Mutations in a nanobody directed at an Acetobacter ribbon-helix-helix protein

The binder covers a largely helical surface of a ribbon-helix-helix domain-containing protein from Acetobacter and reaches toward a strand near its N terminus. All structures and binding changes here come from computation on predicted interfaces, and none is measured.

Target: MSAHLRKRSLILSGHDTSVALEPEFWRVLEDMARQHQQPLPVLVAQMDTERPPFQSLASFLRVQTVLWLQKQPAAHPTETSA

Starting nanobody: QVQLVESGGGLVQTGDSLRLSCAASGRTSSIAILGWFRQAPGKERELVAAIGWILDGTYYADFAKGRFTISRDNAKNMLYLRMSSLKPEDTAVYYCAARVVDPDTGYVTEYIYWGQGTQVTVSS

A model of the two together, with the target as the first chain:
């Protein structure tokens, strides 16, 4: 296994599905799930319903994390609220 | 269990615009896709437009393209349908409906949650 890829097992449409993404993408997906107040597996299932059939799930998730980051406002001032 | 309530229907004239709203409540975090359907008297219910709850993917039936716009506001748990250039053939009951994720199986259901519908009547 490449040190860059982390596999997670997910149940999608009643099937055990293994998804391998670099940790940076998992981190963004976890942030997306937290922002929507959803468990990560539920978020991925929701996103999978919008995936074009010609695109792999891993590729789709990577693209969507990038697009989500591009919509994020400038870094929030968490240090000022602490 | 998701509850959906439509509003904004009414009687309008040909060429008018109308904005339908759908308020979602209950376990809204399970919603995967929201859709607008319509059913004219004596006809089968048909999909008008759909939108993903997380991503901005949209679908429009051919008759809706260029005239109708679906949108959502997740902070308010609201789904909208803006209809413009209305025609008498758009007369129907419009329904809000949801496809949800079963968290135990990861299965995304068919449209199993439905609102009561709102009547849109377009006079000539």
């Amino acid at each position: 296994m490449s040190a860059h890829l982390r596999k997670r097992s997910l149940i999608l449409s009643g099937h055990d599905t293994s998804v391998a993404l670099e940790p940076e993408f998992w981190r963004v997906l976890e942030d997306m799930a937290r922002q929507h107040q959803q468990p990560l597996p539920v978020l991925v299932a929701q996103m999978d319903t919008e995936r074009p059939p010609f695109q792999s799930l891993a590729s789709f998730l990577r693209v969507q994390t990038v697009l989500w980051l591009q919509k994020q406002p400038a870094a929030h001032p968490t240090e000022t609220s602490a | 269990q998701v509850q959906l309530v439509e509003s904004g229907g009414g009687l309008v004239q040909t060429g008018d615009s109308l904005r339908l709203s759908c308020a979602a409540s209950g376990r809204t975090s399970s919603i995967a896709i929201l859709g607008w359907f319509r059913q004219a008297p004596g006809k089968e219910r048909e999909l008008v437009a759909a939108i993903g709850w997380i991503l901005d993917g949209t679908y429009y039936a051919d008759f809706a393209k260029g005239r109708f716009t679906i949108s959502r506001d997740n902070a308010k748990n609201m789904l909208y349908l803006r209809m413009s250039s209305l025609k008498p053939e758009d007369t129907a009951v419009y329904y809000c409906a949801a496809r949800v994720v079963d968290p135990d199986t990861g299965y995304v259901t068919e449209y199993i949650y439905w609102g009561q519908g709102t009547q849109v009547t377009v006079s000539s």

Numbering is sequential along each chain, without an antibody scheme. Mutations are always in the binder, and each mutant is compared with the parent, the best design up to that point.

For L55T, the predicted result is parity with the parent. In CDR2, Leu55 lies against target Met47, Glu50, Phe60 and Gln64, with its backbone hydrogen-bonded to Glu50. Threonine keeps these contacts and adds a hydroxyl bond to Glu50. Binder Gly57 loses its backbone bond to that glutamate, which may cancel the gain.

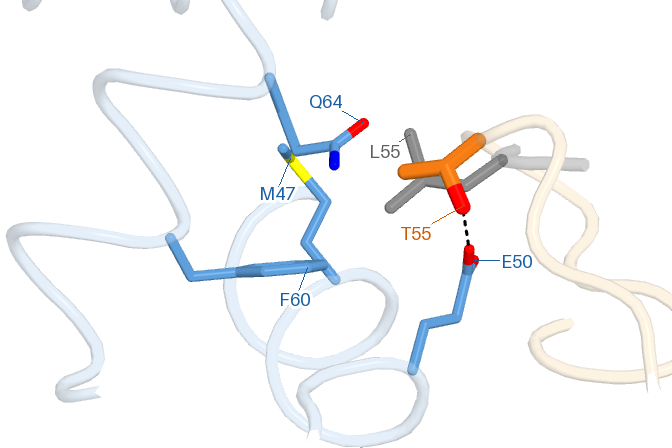
L55T beside target Met47, Glu50, Phe60 and Gln64, with the old side chain gray, the new one orange and target residues blue. In every panel, a dashed line is a polar contact in that particular model; the text follows the consensus of the predictions, so the two can differ.

The model says that W53I with G57L, both in CDR2, strengthens the interface. Position 53 is peripheral as either tryptophan or isoleucine. Leu57 keeps glycine's backbone bond to target Glu50 and adds packing against Glu50 and Phe60. Covering the aromatic ring plausibly helps, although neither mutation is tested alone. Both are carried forward.

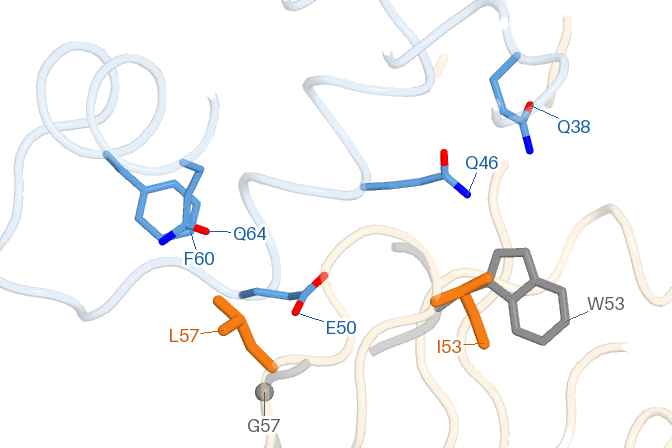
W53I and G57L near target Gln46, Glu50 and Phe60.

The predicted effect of L55T on this new parent is an improvement. Here Leu55 only packs, whereas threonine keeps that packing and bonds to target Glu50 through both backbone and hydroxyl. Binder Ile53 also gains a backbone bond to Glu50, while Leu57 loses its own and Ser29 and Val101 each give up a contact. The mutation is kept, and its value evidently depends on the surrounding loop.

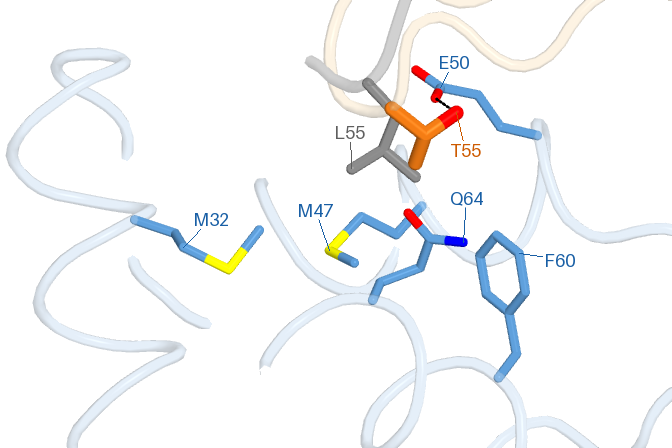
L55T among target Met47, Glu50, Phe60 and Gln64.

The T55Q/L57F mutant is predicted to bind far more weakly than the parent. No reliable pose emerges, so its contacts are unknown. Glutamine may be too long to reproduce the bond from Thr55 to target Glu50, or phenylalanine may fit poorly where Leu57 meets target Phe60.

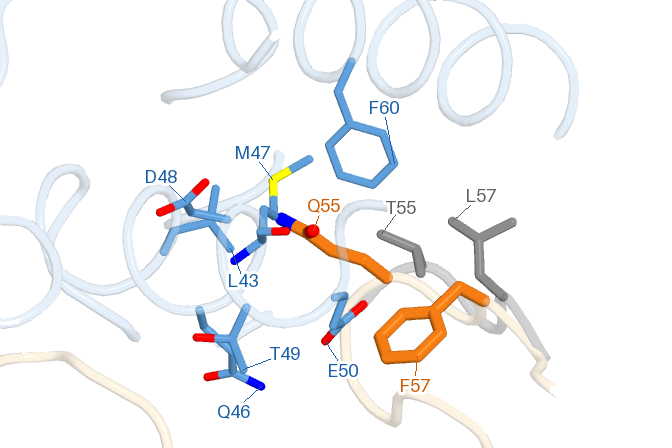
T55Q and L57F laid onto the parent's pose, near target Met47, Glu50 and Phe60.

For I33T with I54R, the computed result is a large loss. The model cannot place this binder with confidence. Ile33 in CDR1 only grazes the target, but Ile54 rests on target His36, Leu43, Gln46, Met47 and Glu50. A charge in that partly hydrophobic site is the likelier cause, though the pair is not separated.

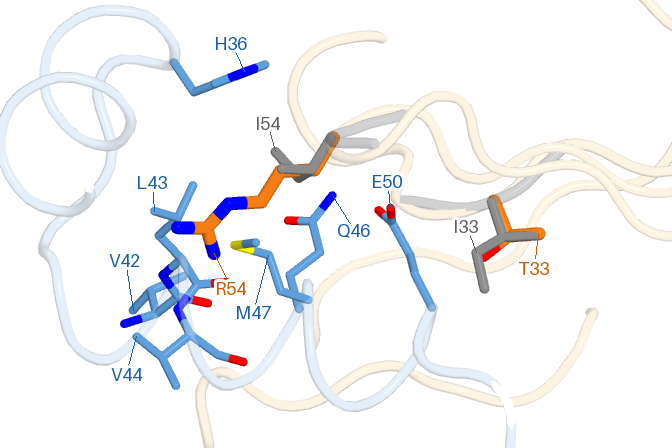
I33T and I54R laid onto the parent's pose, near target His36, Leu43 and Met47.

According to the model, A32T strengthens the interface. Ala32 in CDR1 simply rests on target Gln46, and threonine adds a hydrogen bond, as suits a hydroxyl beside an amide. Binder Ser29 also recovers its backbone bond to target Gln38, and Val101 its packing on target Val42. Thr32 is retained.

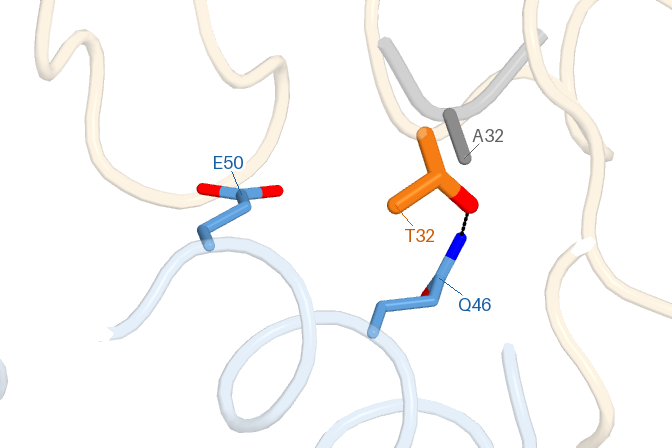
A32T with target Gln46 and Glu50.

The expected effect of G52K with I54Y on binding is a large reduction. The pose becomes uncertain. Gly52 in CDR2 lies at the edge of target Glu50 and may leave no room for lysine, despite the complementary charge. Tyrosine could equally be too bulky for the site that Ile54 fills.

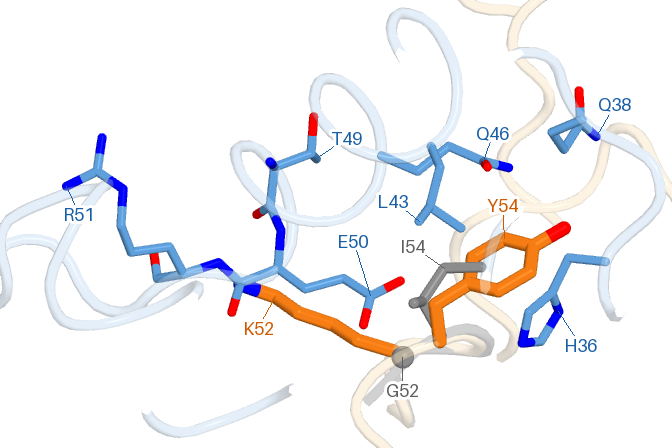
G52K and I54Y laid onto the parent's pose, near target His36, Leu43 and Glu50.

The S29I/G106T mutant is a stronger predicted binder than the parent. In CDR1, Ile29 keeps serine's backbone bond to target Gln38 and adds packing on Gln37. In CDR3, Gly106 makes little contact, whereas threonine bonds to the backbone of target Ile11 and packs on Pro41 and Val42. Its hydroxyl and methyl appear to suit this junction of strand and helix. Both mutations are kept, with their shares of the gain unresolved.

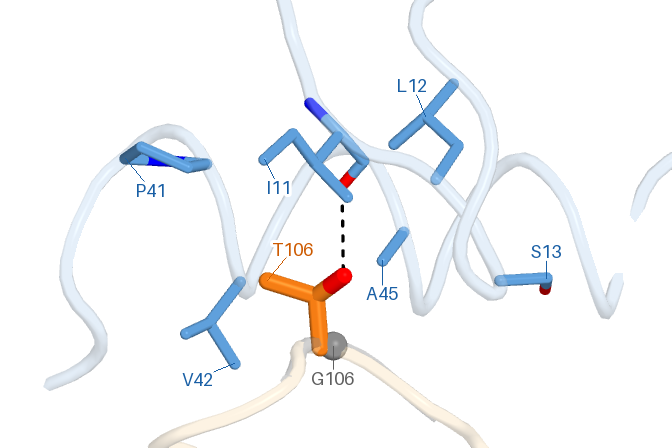
G106T with target Ile11, Pro41 and Val42.

For I53N with P103V, the prediction is a large loss of binding. No dependable pose is found. Ile53 bonds to target Glu50 through its backbone, and Pro103 in CDR3 only brushes target Val42. These contacts do not explain the loss, which might arise from altered loop shape.

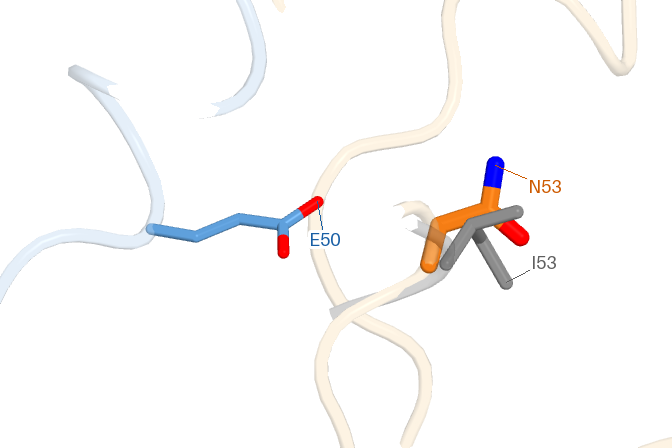
I53N beside target Glu50.

The model indicates that S30T with T55R greatly weakens the interface. The binder has no well-defined placement. Ser30 in CDR1 is marginal to the interface, so suspicion falls on position 55. Arginine could in principle pair with target Glu50, but may be too long for the space beside Phe60 and Gln64.

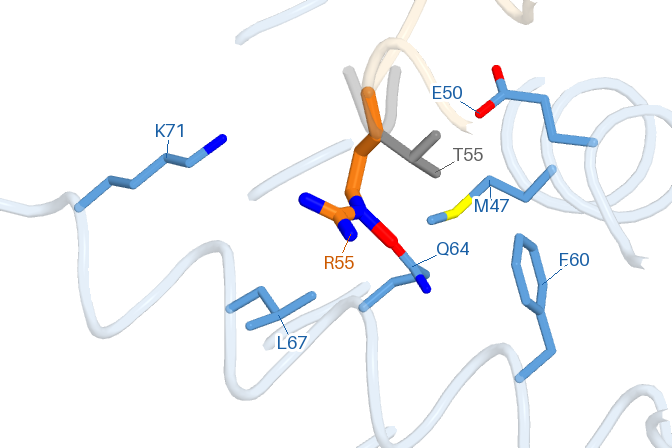
T55R with target Glu50, Phe60 and Gln64.

The computed effect of T106R on binding is a large reduction. Arginine touches target Ile11 but loses threonine's bond to that residue's backbone and its packing on Pro41 and Val42. This single change suggests that the site suits a compact residue better than a long, charged one.

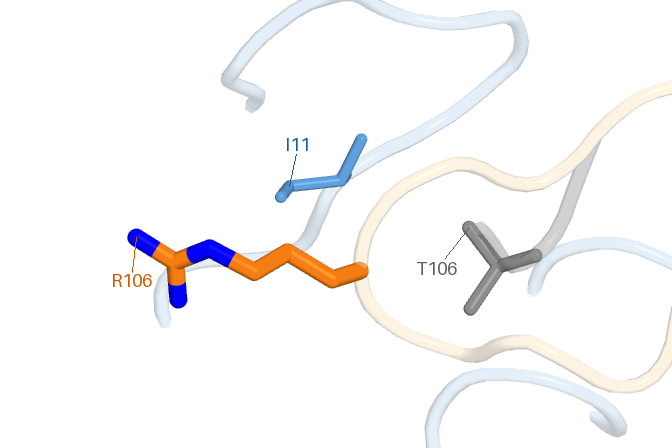
T106R beside target Ile11, with the parent laid onto the new pose.

The G52H/T106V mutant is expected to be a much weaker binder than the parent. Its pose is unresolved. Valine has threonine's shape but lacks the hydroxyl that bonds to target Ile11, while histidine adds bulk where Gly52 approaches target Glu50. Either could be responsible.

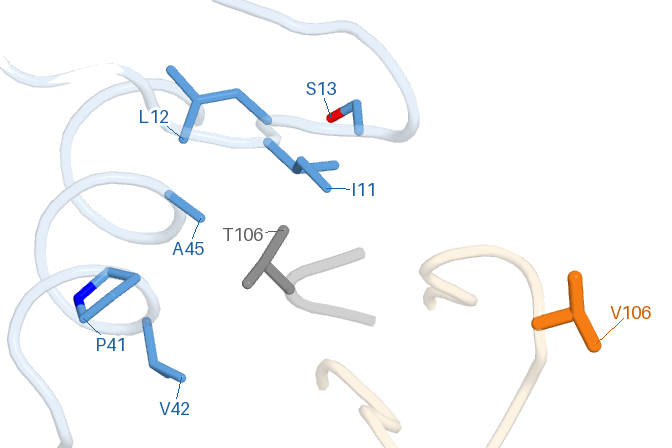
T106V laid onto the parent's pose, near target Ile11, Pro41 and Val42.

For S30G with L57M, the modelled result is a loss relative to the parent. Position 30 stays peripheral, and Met57 keeps leucine's contact with target Phe60 while also reaching Pro52. However, binder Thr32 loses its hydrogen bond to target Gln46, perhaps because glycine loosens CDR1.

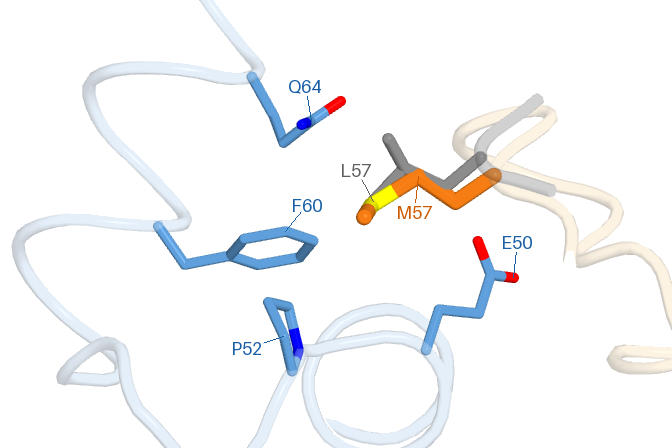
L57M with target Pro52 and Phe60.

In the model, V101F weakens the interface. Val101 in CDR3 sits on target Val42 and Gln46, whereas phenylalanine sits on Val42 and Ala45. Binder Thr106 also loses its bond to the target Ile11 backbone, suggesting that the larger ring displaces the loop.

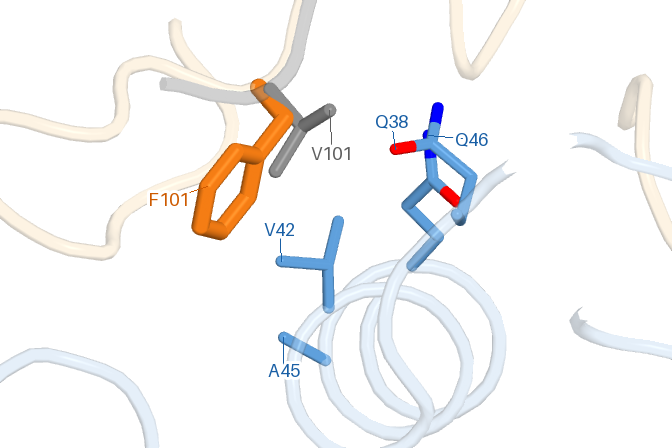
V101F with target Val42, Ala45 and Gln46.

The predicted effect of T55H on binding is a large reduction. This mutation alone leaves the binder without a credible pose. The rigid imidazole probably cannot match threonine's bonding to target Glu50 or fit beside Phe60 and Gln64 as threonine and leucine do.

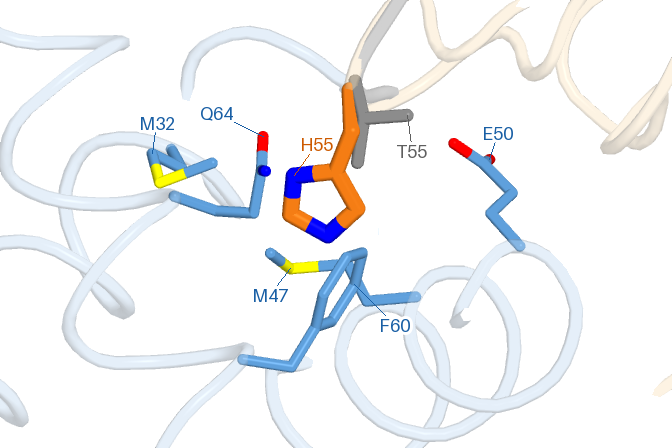
T55H laid onto the parent's pose, near target Glu50, Phe60 and Gln64.

The T32E/T55A mutant is computed to bind far more weakly than the parent. Its contacts cannot be assigned with confidence. Both hydroxyls are removed, one bonded to target Gln46 and the other to Glu50. Alanine also offers less packing, and glutamate brings a charge to an already acidic neighborhood, so the cause is ambiguous.

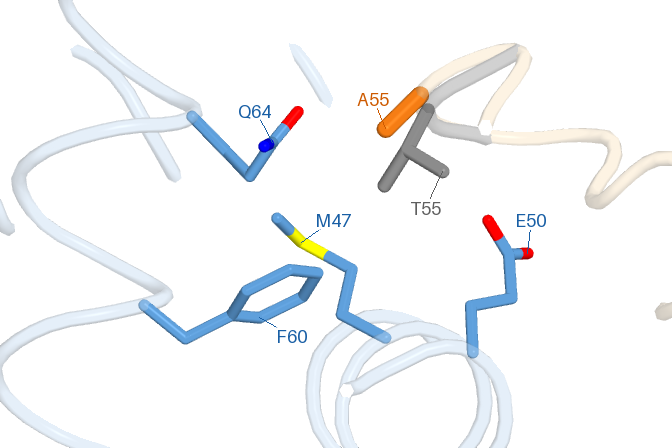
T55A laid onto the parent's pose, near target Glu50, Phe60 and Gln64.

For T32G with V101I, the predicted result is a large loss. Gly32 bonds to target Gln46 through its backbone but gives up threonine's side-chain bond and packing. Ile101 meets target Val42 and Gln46 just as valine does. The contacts point toward position 32, though they hardly account for so large a drop.

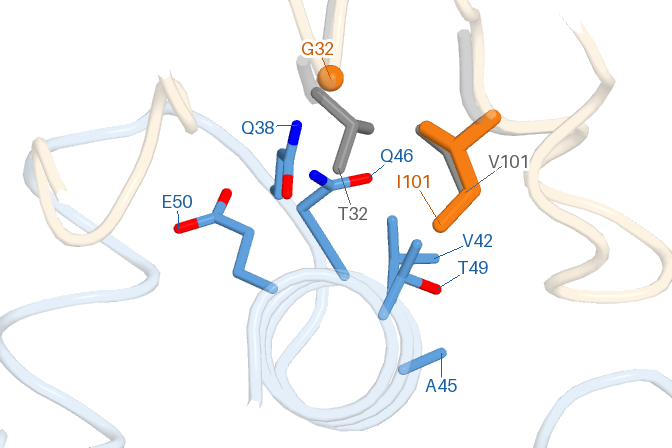
T32G and V101I near target Val42 and Gln46.

The best design overall carries S29I, A32T, W53I, L55T, G57L and G106T. It has a confidently modelled interface and is predicted to bind far better than the starting nanobody.

Final nanobody: QVQLVESGGGLVQTGDSLRLSCAASGRTISITILGWFRQAPGKERELVAAIGIITDLTYYADFAKGRFTISRDNAKNMLYLRMSSLKPEDTAVYYCAARVVDPDTTYVTEYIYWGQGTQVTVSS

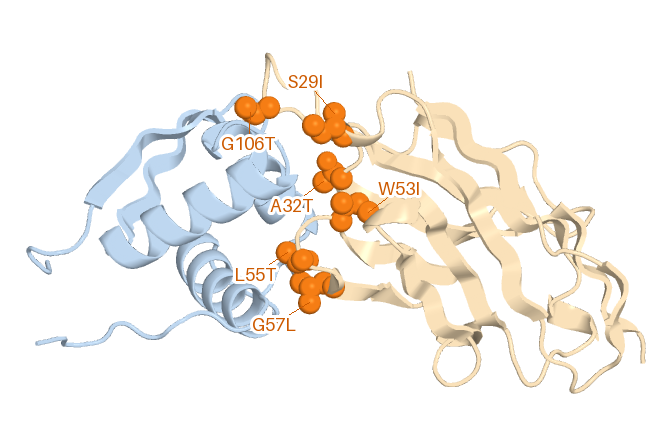
The final complex, with the target pale blue, the binder pale orange and side chains that differ from the start as orange spheres.

Against this target, the predictions favor compact side chains that both pack and form hydrogen bonds. Threonine does this at binder position 32 against target Gln46, at 55 against Glu50 and at 106 against the Ile11 backbone. The backbone of binder residues 53 to 55 also bonds to Glu50. Aliphatic residues supply much of the remaining contact, with Ile54 on target His36, Leu43 and Met47, Leu57 on Phe60, Val101 on Val42 and Gln46, and Ile29 on Gln37.

The predictions disfavor histidine at binder position 55, phenylalanine at 101 and arginine at 106, each tested alone. Replacing Gly52 or Ile54 with larger residues, or removing the hydroxyl at 32, also looks unfavorable, although that evidence comes only from paired mutations.